Bacteriohemerythrin from Bacillota offers an antibody a chemically mixed site. Its helices and adjoining loops carry acidic and basic side chains alongside leucines, isoleucines and tyrosines, and a binder must make up for the water it displaces from every polar group it covers.

The target sequence is: MIKWKEEYKIGVEQIDKQHQKLFEIANEAYELLKNDFCYDKFDRIIEILTQLRDYAIYHFKSEEEYMLSINYKGYPAQKEAHDSFVDKLNAVKLDTIDENQNQYILELLDFIINWISNHILGSDKLIVSQK

The starting antibody Fv is: VH: QVQLVQSGAEVKKPGASVKVSCKASGYKSTYDRNHWVRQAPGQGLEWMGYIDLRRGETKYHQNFKDRVTMTRDTSISTAYMELSRLRSDDTAVYYCARQSIWFGGRNAFHYWGQGTTVTVSS VL: DIVMSQSPSSLSASVGDRVTITCKSSQSINLYGTPMLSLAWYQQKPGKSPKLLIYWADTLESGVPDRFSGSGSGTDFTLTISSLQPEDFATYYCQQSVTPTTFGQGTKLEIK

Predicted complex (target, then binder):
């Protein structure tokens, strides 16, 4: 579980708010994992993961628009990273998992969170340091 | 390829019931919602409700909740809509549509059946 | 129910024209407590089922020609066809799915 920190901000208000929202959605899934009294826990986690994927796509469009507005030289690499991440999410086949479906959902959650965190702490910080 | 194939056209008398089927092929997902939408001759699209294929939970539009029942049989990838106490103004084409939770964005209907014409006449 | 009001009810245009169809929601249709919008556009040809064109107000569905575009803010939304083609003769519907799902009444596009 990753808590939002002020050091994650890149200094673009819209993007910083969206990054914070991504962490909020991801942490909802982790908080639900701690709840032993929820009998439909993994169905609800799938719903939260769907929100996370949808919001990430929306967020990527906002970042790409900002990058184009400042003629960011790194835009092609960022666009490719965004598209690759979305392609990996769209290739997920939730209904074809016969065993350990819950473990697969946890691995998917971990993959998404790690990807988003690395993206924010690495690639997105470069956007504002362009010269 | 995902296809939604609906049962054939029906002619009914007022007061009867009709049950329309919608079978999916080419892709199997229990995380989709199966929606039903009807269109009277020369009219627009009217949402009737959905069934959540995984849990069997339903949501019906207020206009239909007293007369509609939606069910599914996941073992044959088929959803059903039954409308009872038919009236002449229930004459319409009835579509099934799938809302893919994981593909193509939530809250849009990515796949539609071919439609089932139901004619209610005395 | 959230009412979706489309205009015009019908219109005629020539091949090559730019066409704009509007849709207005009676209240906010934001998703997930965010600025994302639960707005889709469908094309329906006579005797056929609807076909998804645009979702989230401005995102083009895969396989849809790029002459179609969507936009919107607040409660006002537009579908634009930048250069009308003969195959674009159809009725167009907007849709929201916040709760419960509702469609606009439709806009019939006739090609002169």

All structures and binding effects here are computed, and none has been tested by experiment. HC and LC mark the binder's heavy and light chains, each numbered sequentially, and residues without a prefix belong to the target. Each round is compared with the current lead, initially the starting design.

Round 1 tests LC Thr34→Trp in CDR-L1, where the threonine rests against Lys21 and Tyr55. The predicted effect on binding is an impairment. The model cannot place this variant with confidence, but an indole may be too bulky for the space.

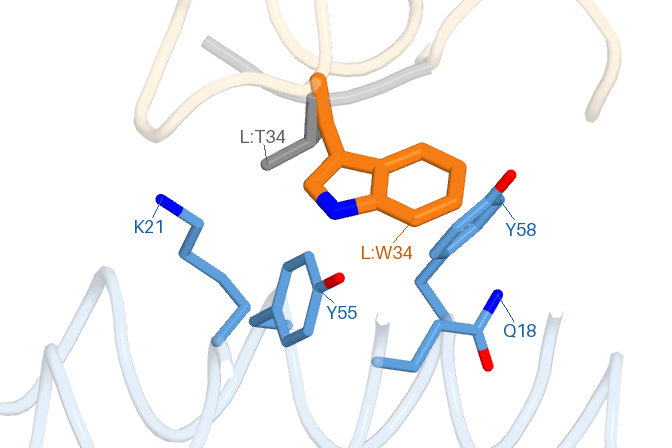
LC Thr34→Trp is shown near Lys21, Tyr55 and Tyr58, with the old side chain gray, the new one orange and target residues blue. These views use one predicted model apiece and draw its polar contacts as dashes; the text follows the consensus of the predictions, so the two can differ.

Round 2 combines HC Thr30→Lys + LC Thr34→Asp. The first threonine, in CDR-H1, grazes Asp95, while the second lies against Lys21 and Tyr55. With these mutations, predicted affinity falls. No reliable geometry emerges, and the loss cannot be assigned to either mutation.

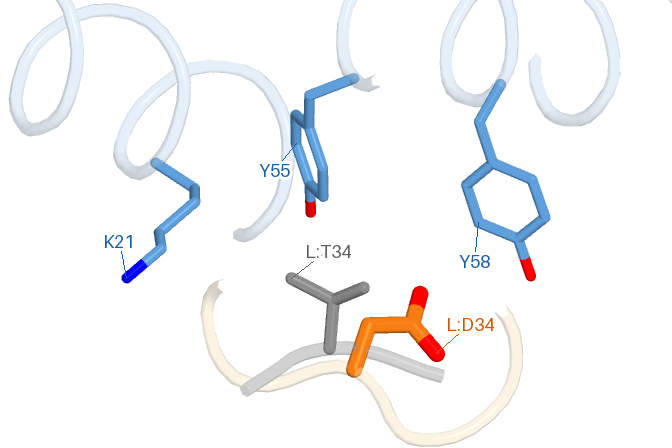
LC Thr34→Asp is shown with Lys21, Tyr55 and Tyr58.

Round 3 makes HC Tyr31→Lys in CDR-H1, replacing a ring that packs against Ile46 and Leu94 and a hydroxyl that hydrogen-bonds to Gln101. This variant is modeled to bind worse. Its contacts are uncertain, but a flexible, charged chain is probably a poor cover for that nonpolar patch.

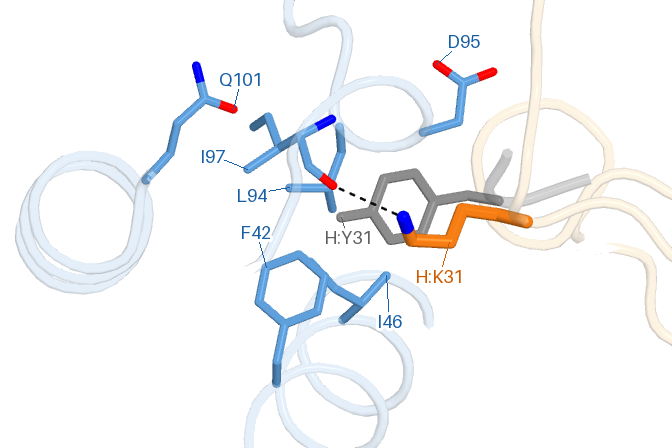
HC Tyr31→Lys is shown with Ile46, Leu94 and Gln101.

Round 4 introduces HC Asp52→Lys in CDR-H2, where the aspartate has no consistent target partner. Computed binding improves greatly, and the variant becomes the current lead. The lysine forms a salt bridge with Glu47, as HC Arg33 now does too, and HC Arg55 settles against Asp40 and Asp43. Reversing the charge likely turns repulsion from this acidic surface into attraction.

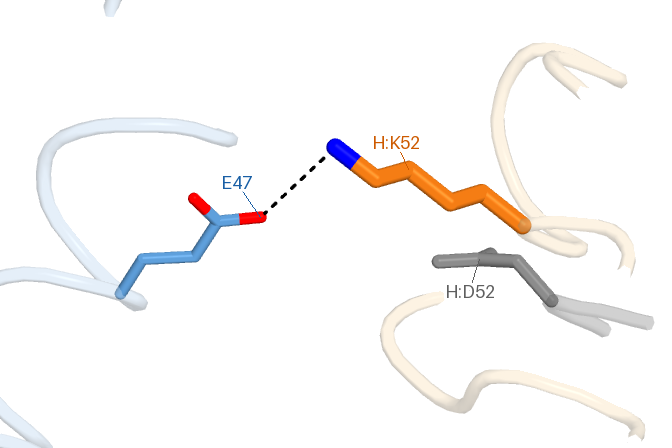
HC Asp52→Lys is shown with Glu47.

Round 5 tries HC Ser29→Tyr, at a CDR-H1 position that brushes Leu94. The prediction is a probable wash, so the serine stays. The tyrosine only skims Asp95, suggesting that little of the ring is buried, and a new hydrogen bond from LC Thr59 to Lys61 brings no evident net gain.

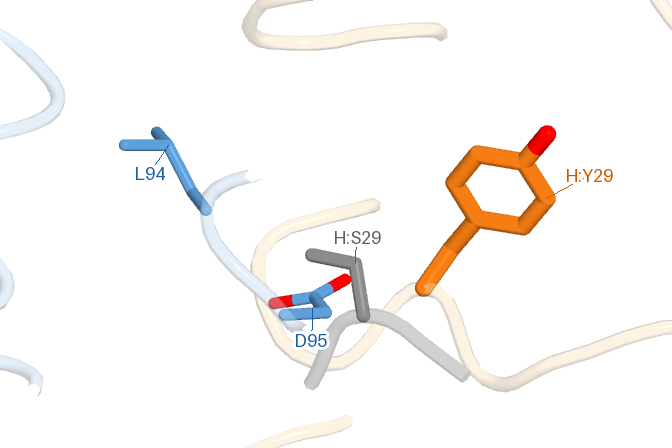
HC Ser29→Tyr is shown with Leu94 and Asp95.

In round 6, HC Arg54→Ser replaces a CDR-H2 arginine that lies against Asp43 and forms a salt bridge with it. Expected affinity drops. Serine hardly reaches Asp43, and the lost ion pair seems to outweigh a backbone hydrogen bond gained between HC Lys28 and Asp95.

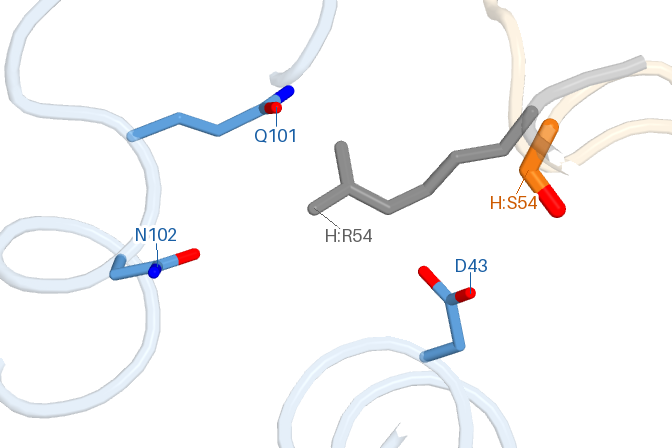
HC Arg54→Ser is shown with Asp43, Gln101 and Asn102.

Round 7 pairs HC Lys52→Ser + HC Trp102→Phe. The lysine bridges to Glu47. The CDR-H3 tryptophan nestles among Leu49, Thr50, Arg53, Leu89, Val92, Leu94 and Leu108, with a backbone hydrogen bond to Arg53 and a side-chain bond to the backbone of Leu89. The variant is predicted to bind far worse and yields no dependable structure. Serine lacks the charge, while phenylalanine is smaller than tryptophan and has no NH in its ring, so either or both could be responsible.

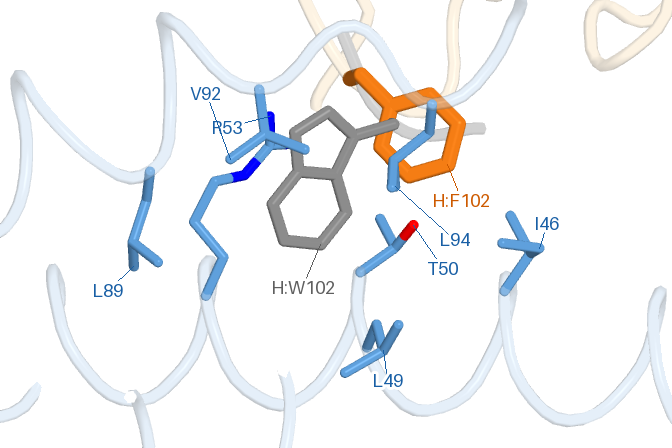
HC Trp102→Phe is shown with Leu49, Thr50, Arg53, Leu89 and Val92.

Round 8 applies HC Lys52→Arg + HC Arg54→Tyr to the residues that pair with Glu47 and Asp43, respectively. Modeled binding deteriorates sharply, and the new contacts cannot be trusted. Loss of the charge facing Asp43 is a plausible cause, but arginine may also fit differently from lysine beside Glu47, and the two effects are not separated.

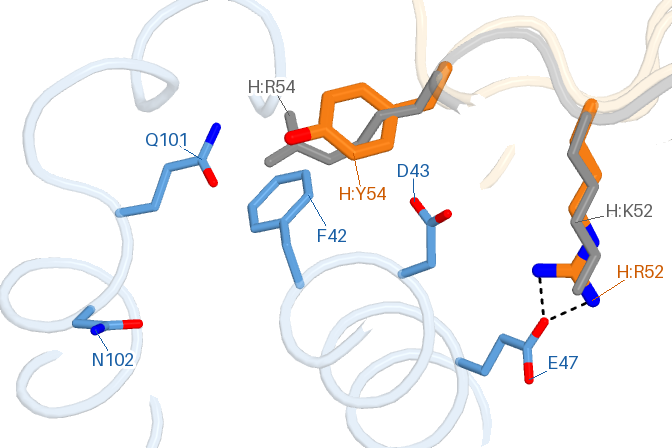
HC Lys52→Arg + HC Arg54→Tyr is shown with Phe42, Asp43 and Glu47.

Round 9 tests HC Arg106→Ser in CDR-H3, where the arginine of the current lead only grazes Asp54 and Asn90. The prediction is an improvement, and the mutation is carried forward. Serine makes just a glancing contact with Asp54, so the contacts do not explain the gain. Perhaps a long, charged side chain without a firm partner costs more to accommodate than it returns.

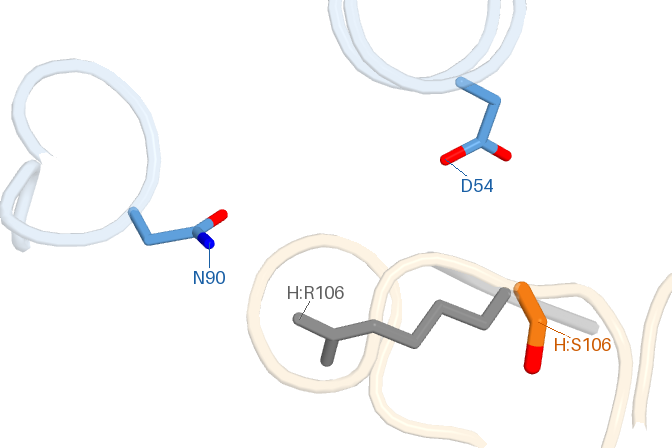
HC Arg106→Ser is shown with Asp54 and Asn90.

Round 10 modifies the salt bridge to Asp43 through HC Arg54→Lys, and computed affinity falls. The lysine merely brushes Asp43 and Asp98, and HC Phe103 loses its packing against Asn90. Together with the serine result, this suggests that the position needs arginine's reach and broad guanidinium group as well as its charge.

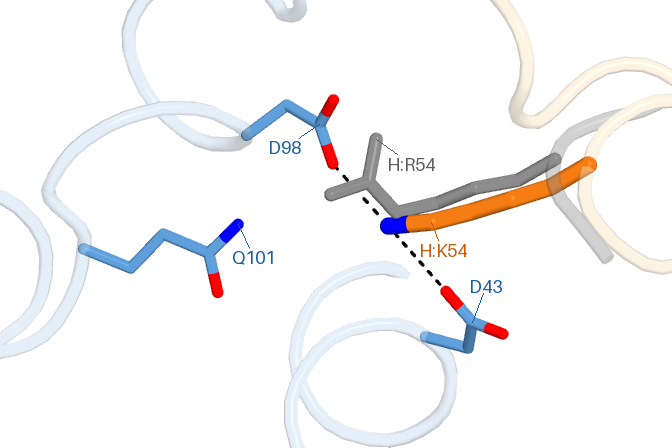
HC Arg54→Lys is shown with Asp43, Asp98 and Gln101.

Round 11 makes HC Phe103→Lys + HC Gly104→Pro in CDR-H3. The phenylalanine lies on Asn90 and Val92, while the glycine has no lasting contact. This variant is expected to bind better and becomes the current lead. The lysine makes a backbone hydrogen bond to Arg53, and the proline fits against Arg53, Ile57 and Asn90. Packing also spreads, with HC Tyr31 reaching Ile105, HC Ile101 reaching Ile46 and HC Trp102 reaching Ile112. Proline may stiffen the loop in a complementary shape, although neither mutation can be credited alone.

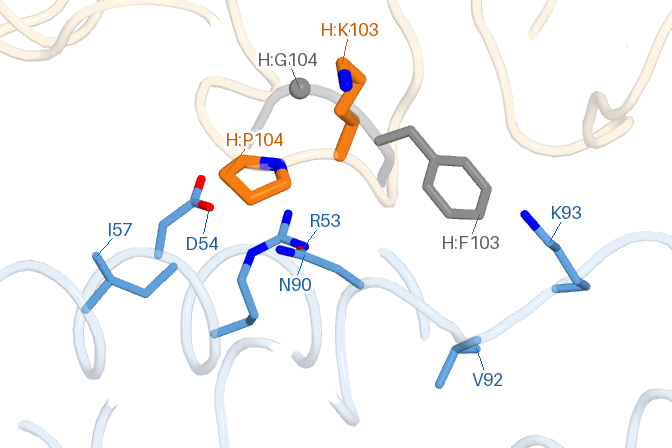
HC Phe103→Lys + HC Gly104→Pro is shown with Arg53, Ile57, Asn90 and Val92.

In round 12, HC Arg33→Tyr replaces the CDR-H1 salt-bridge partner of Glu47. Predicted binding remains comparable, and the arginine is kept. Tyrosine hydrogen-bonds to Glu47, while HC Tyr27 and HC Ser29 gain contact with Leu94, and HC Thr30 with Thr96. These interactions may offset the missing ion pair.

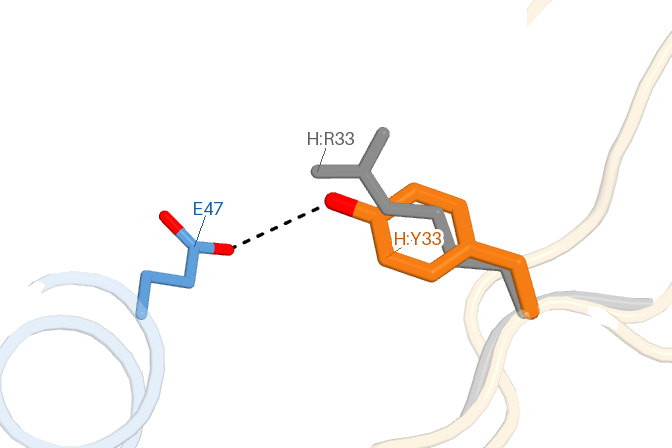
HC Arg33→Tyr is shown with Glu47.

Round 13 tries HC Glu57→Thr, at a CDR-H2 position in faint contact with Tyr39. The computed result is a probable wash, leaving the current lead in place. Threonine finds no stable partner, and HC Tyr31 loses contact with Ile105. The position seems too peripheral for its charge to matter much.

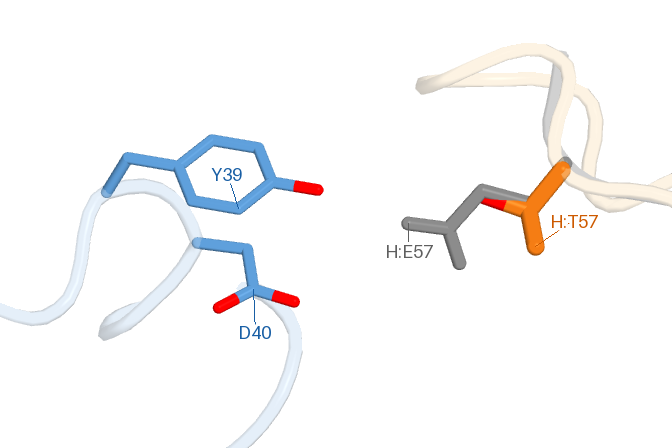
HC Glu57→Thr is shown with Tyr39 and Asp40.

Round 14 introduces HC Lys28→His in CDR-H1, where the lysine has a backbone hydrogen bond to Asp95. Modeled affinity holds steady, and the mutation is not retained. Histidine makes no persistent contact, but HC Ser29 now hydrogen-bonds to Asp95, and HC Tyr31 trades Ile105 for packing on Asp95 and a hydrogen bond to Gln101. The loop appears to exchange contacts of similar value.

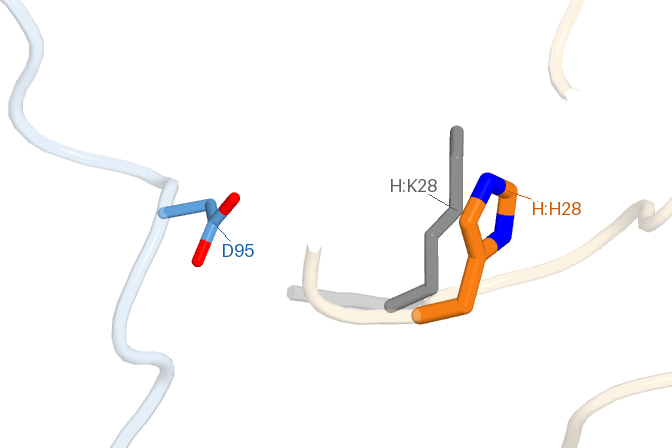
HC Lys28→His is shown with Asp95.

The best design is therefore the lead from round 11, carrying HC Asp52→Lys + HC Phe103→Lys + HC Gly104→Pro + HC Arg106→Ser. It is predicted to bind far better than the start, with a confidently modeled interface.

Its sequence is: VH: QVQLVQSGAEVKKPGASVKVSCKASGYKSTYDRNHWVRQAPGQGLEWMGYIKLRRGETKYHQNFKDRVTMTRDTSISTAYMELSRLRSDDTAVYYCARQSIWKPGSNAFHYWGQGTTVTVSS VL: DIVMSQSPSSLSASVGDRVTITCKSSQSINLYGTPMLSLAWYQQKPGKSPKLLIYWADTLESGVPDRFSGSGSGTDFTLTISSLQPEDFATYYCQQSVTPTTFGQGTKLEIK

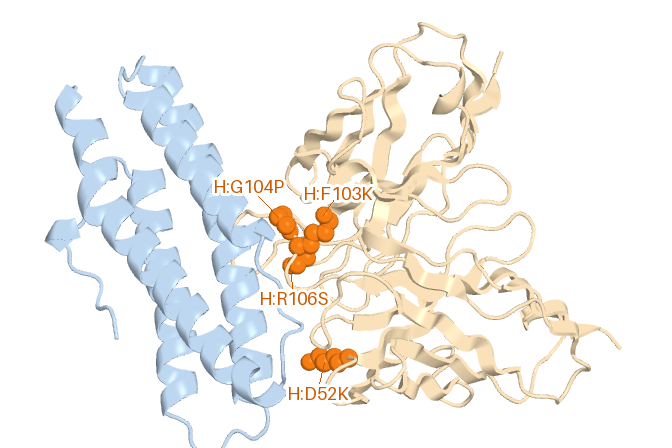
The final complex is shown with the target pale blue, the binder pale orange and the side chains that differ from the start as orange spheres.

Against this target, the predictions favor positive charge facing Asp43 and Glu47, especially HC Lys52 and HC Arg54, supported by HC Arg55 and by arginine or tyrosine at HC position 33. They favor large aromatics on the nonpolar surface, with HC Tyr31 over Ile46 and Leu94 and HC Trp102 among the leucines, though the tryptophan is never varied alone. Further along CDR-H3, they prefer the HC Lys103 and HC Pro104 pair and a small HC Ser106, which hydrogen-bonds to Asp54 in the final model. LC Tyr32, LC Met36 and LC Trp56, all left unvaried, surround Asp54, and the compact LC Thr34 rests on Lys21 and Tyr55. The predictions disfavor an acid at HC position 52, serine or even lysine at HC position 54, lysine in place of HC Tyr31, and a bulky ring at LC position 34.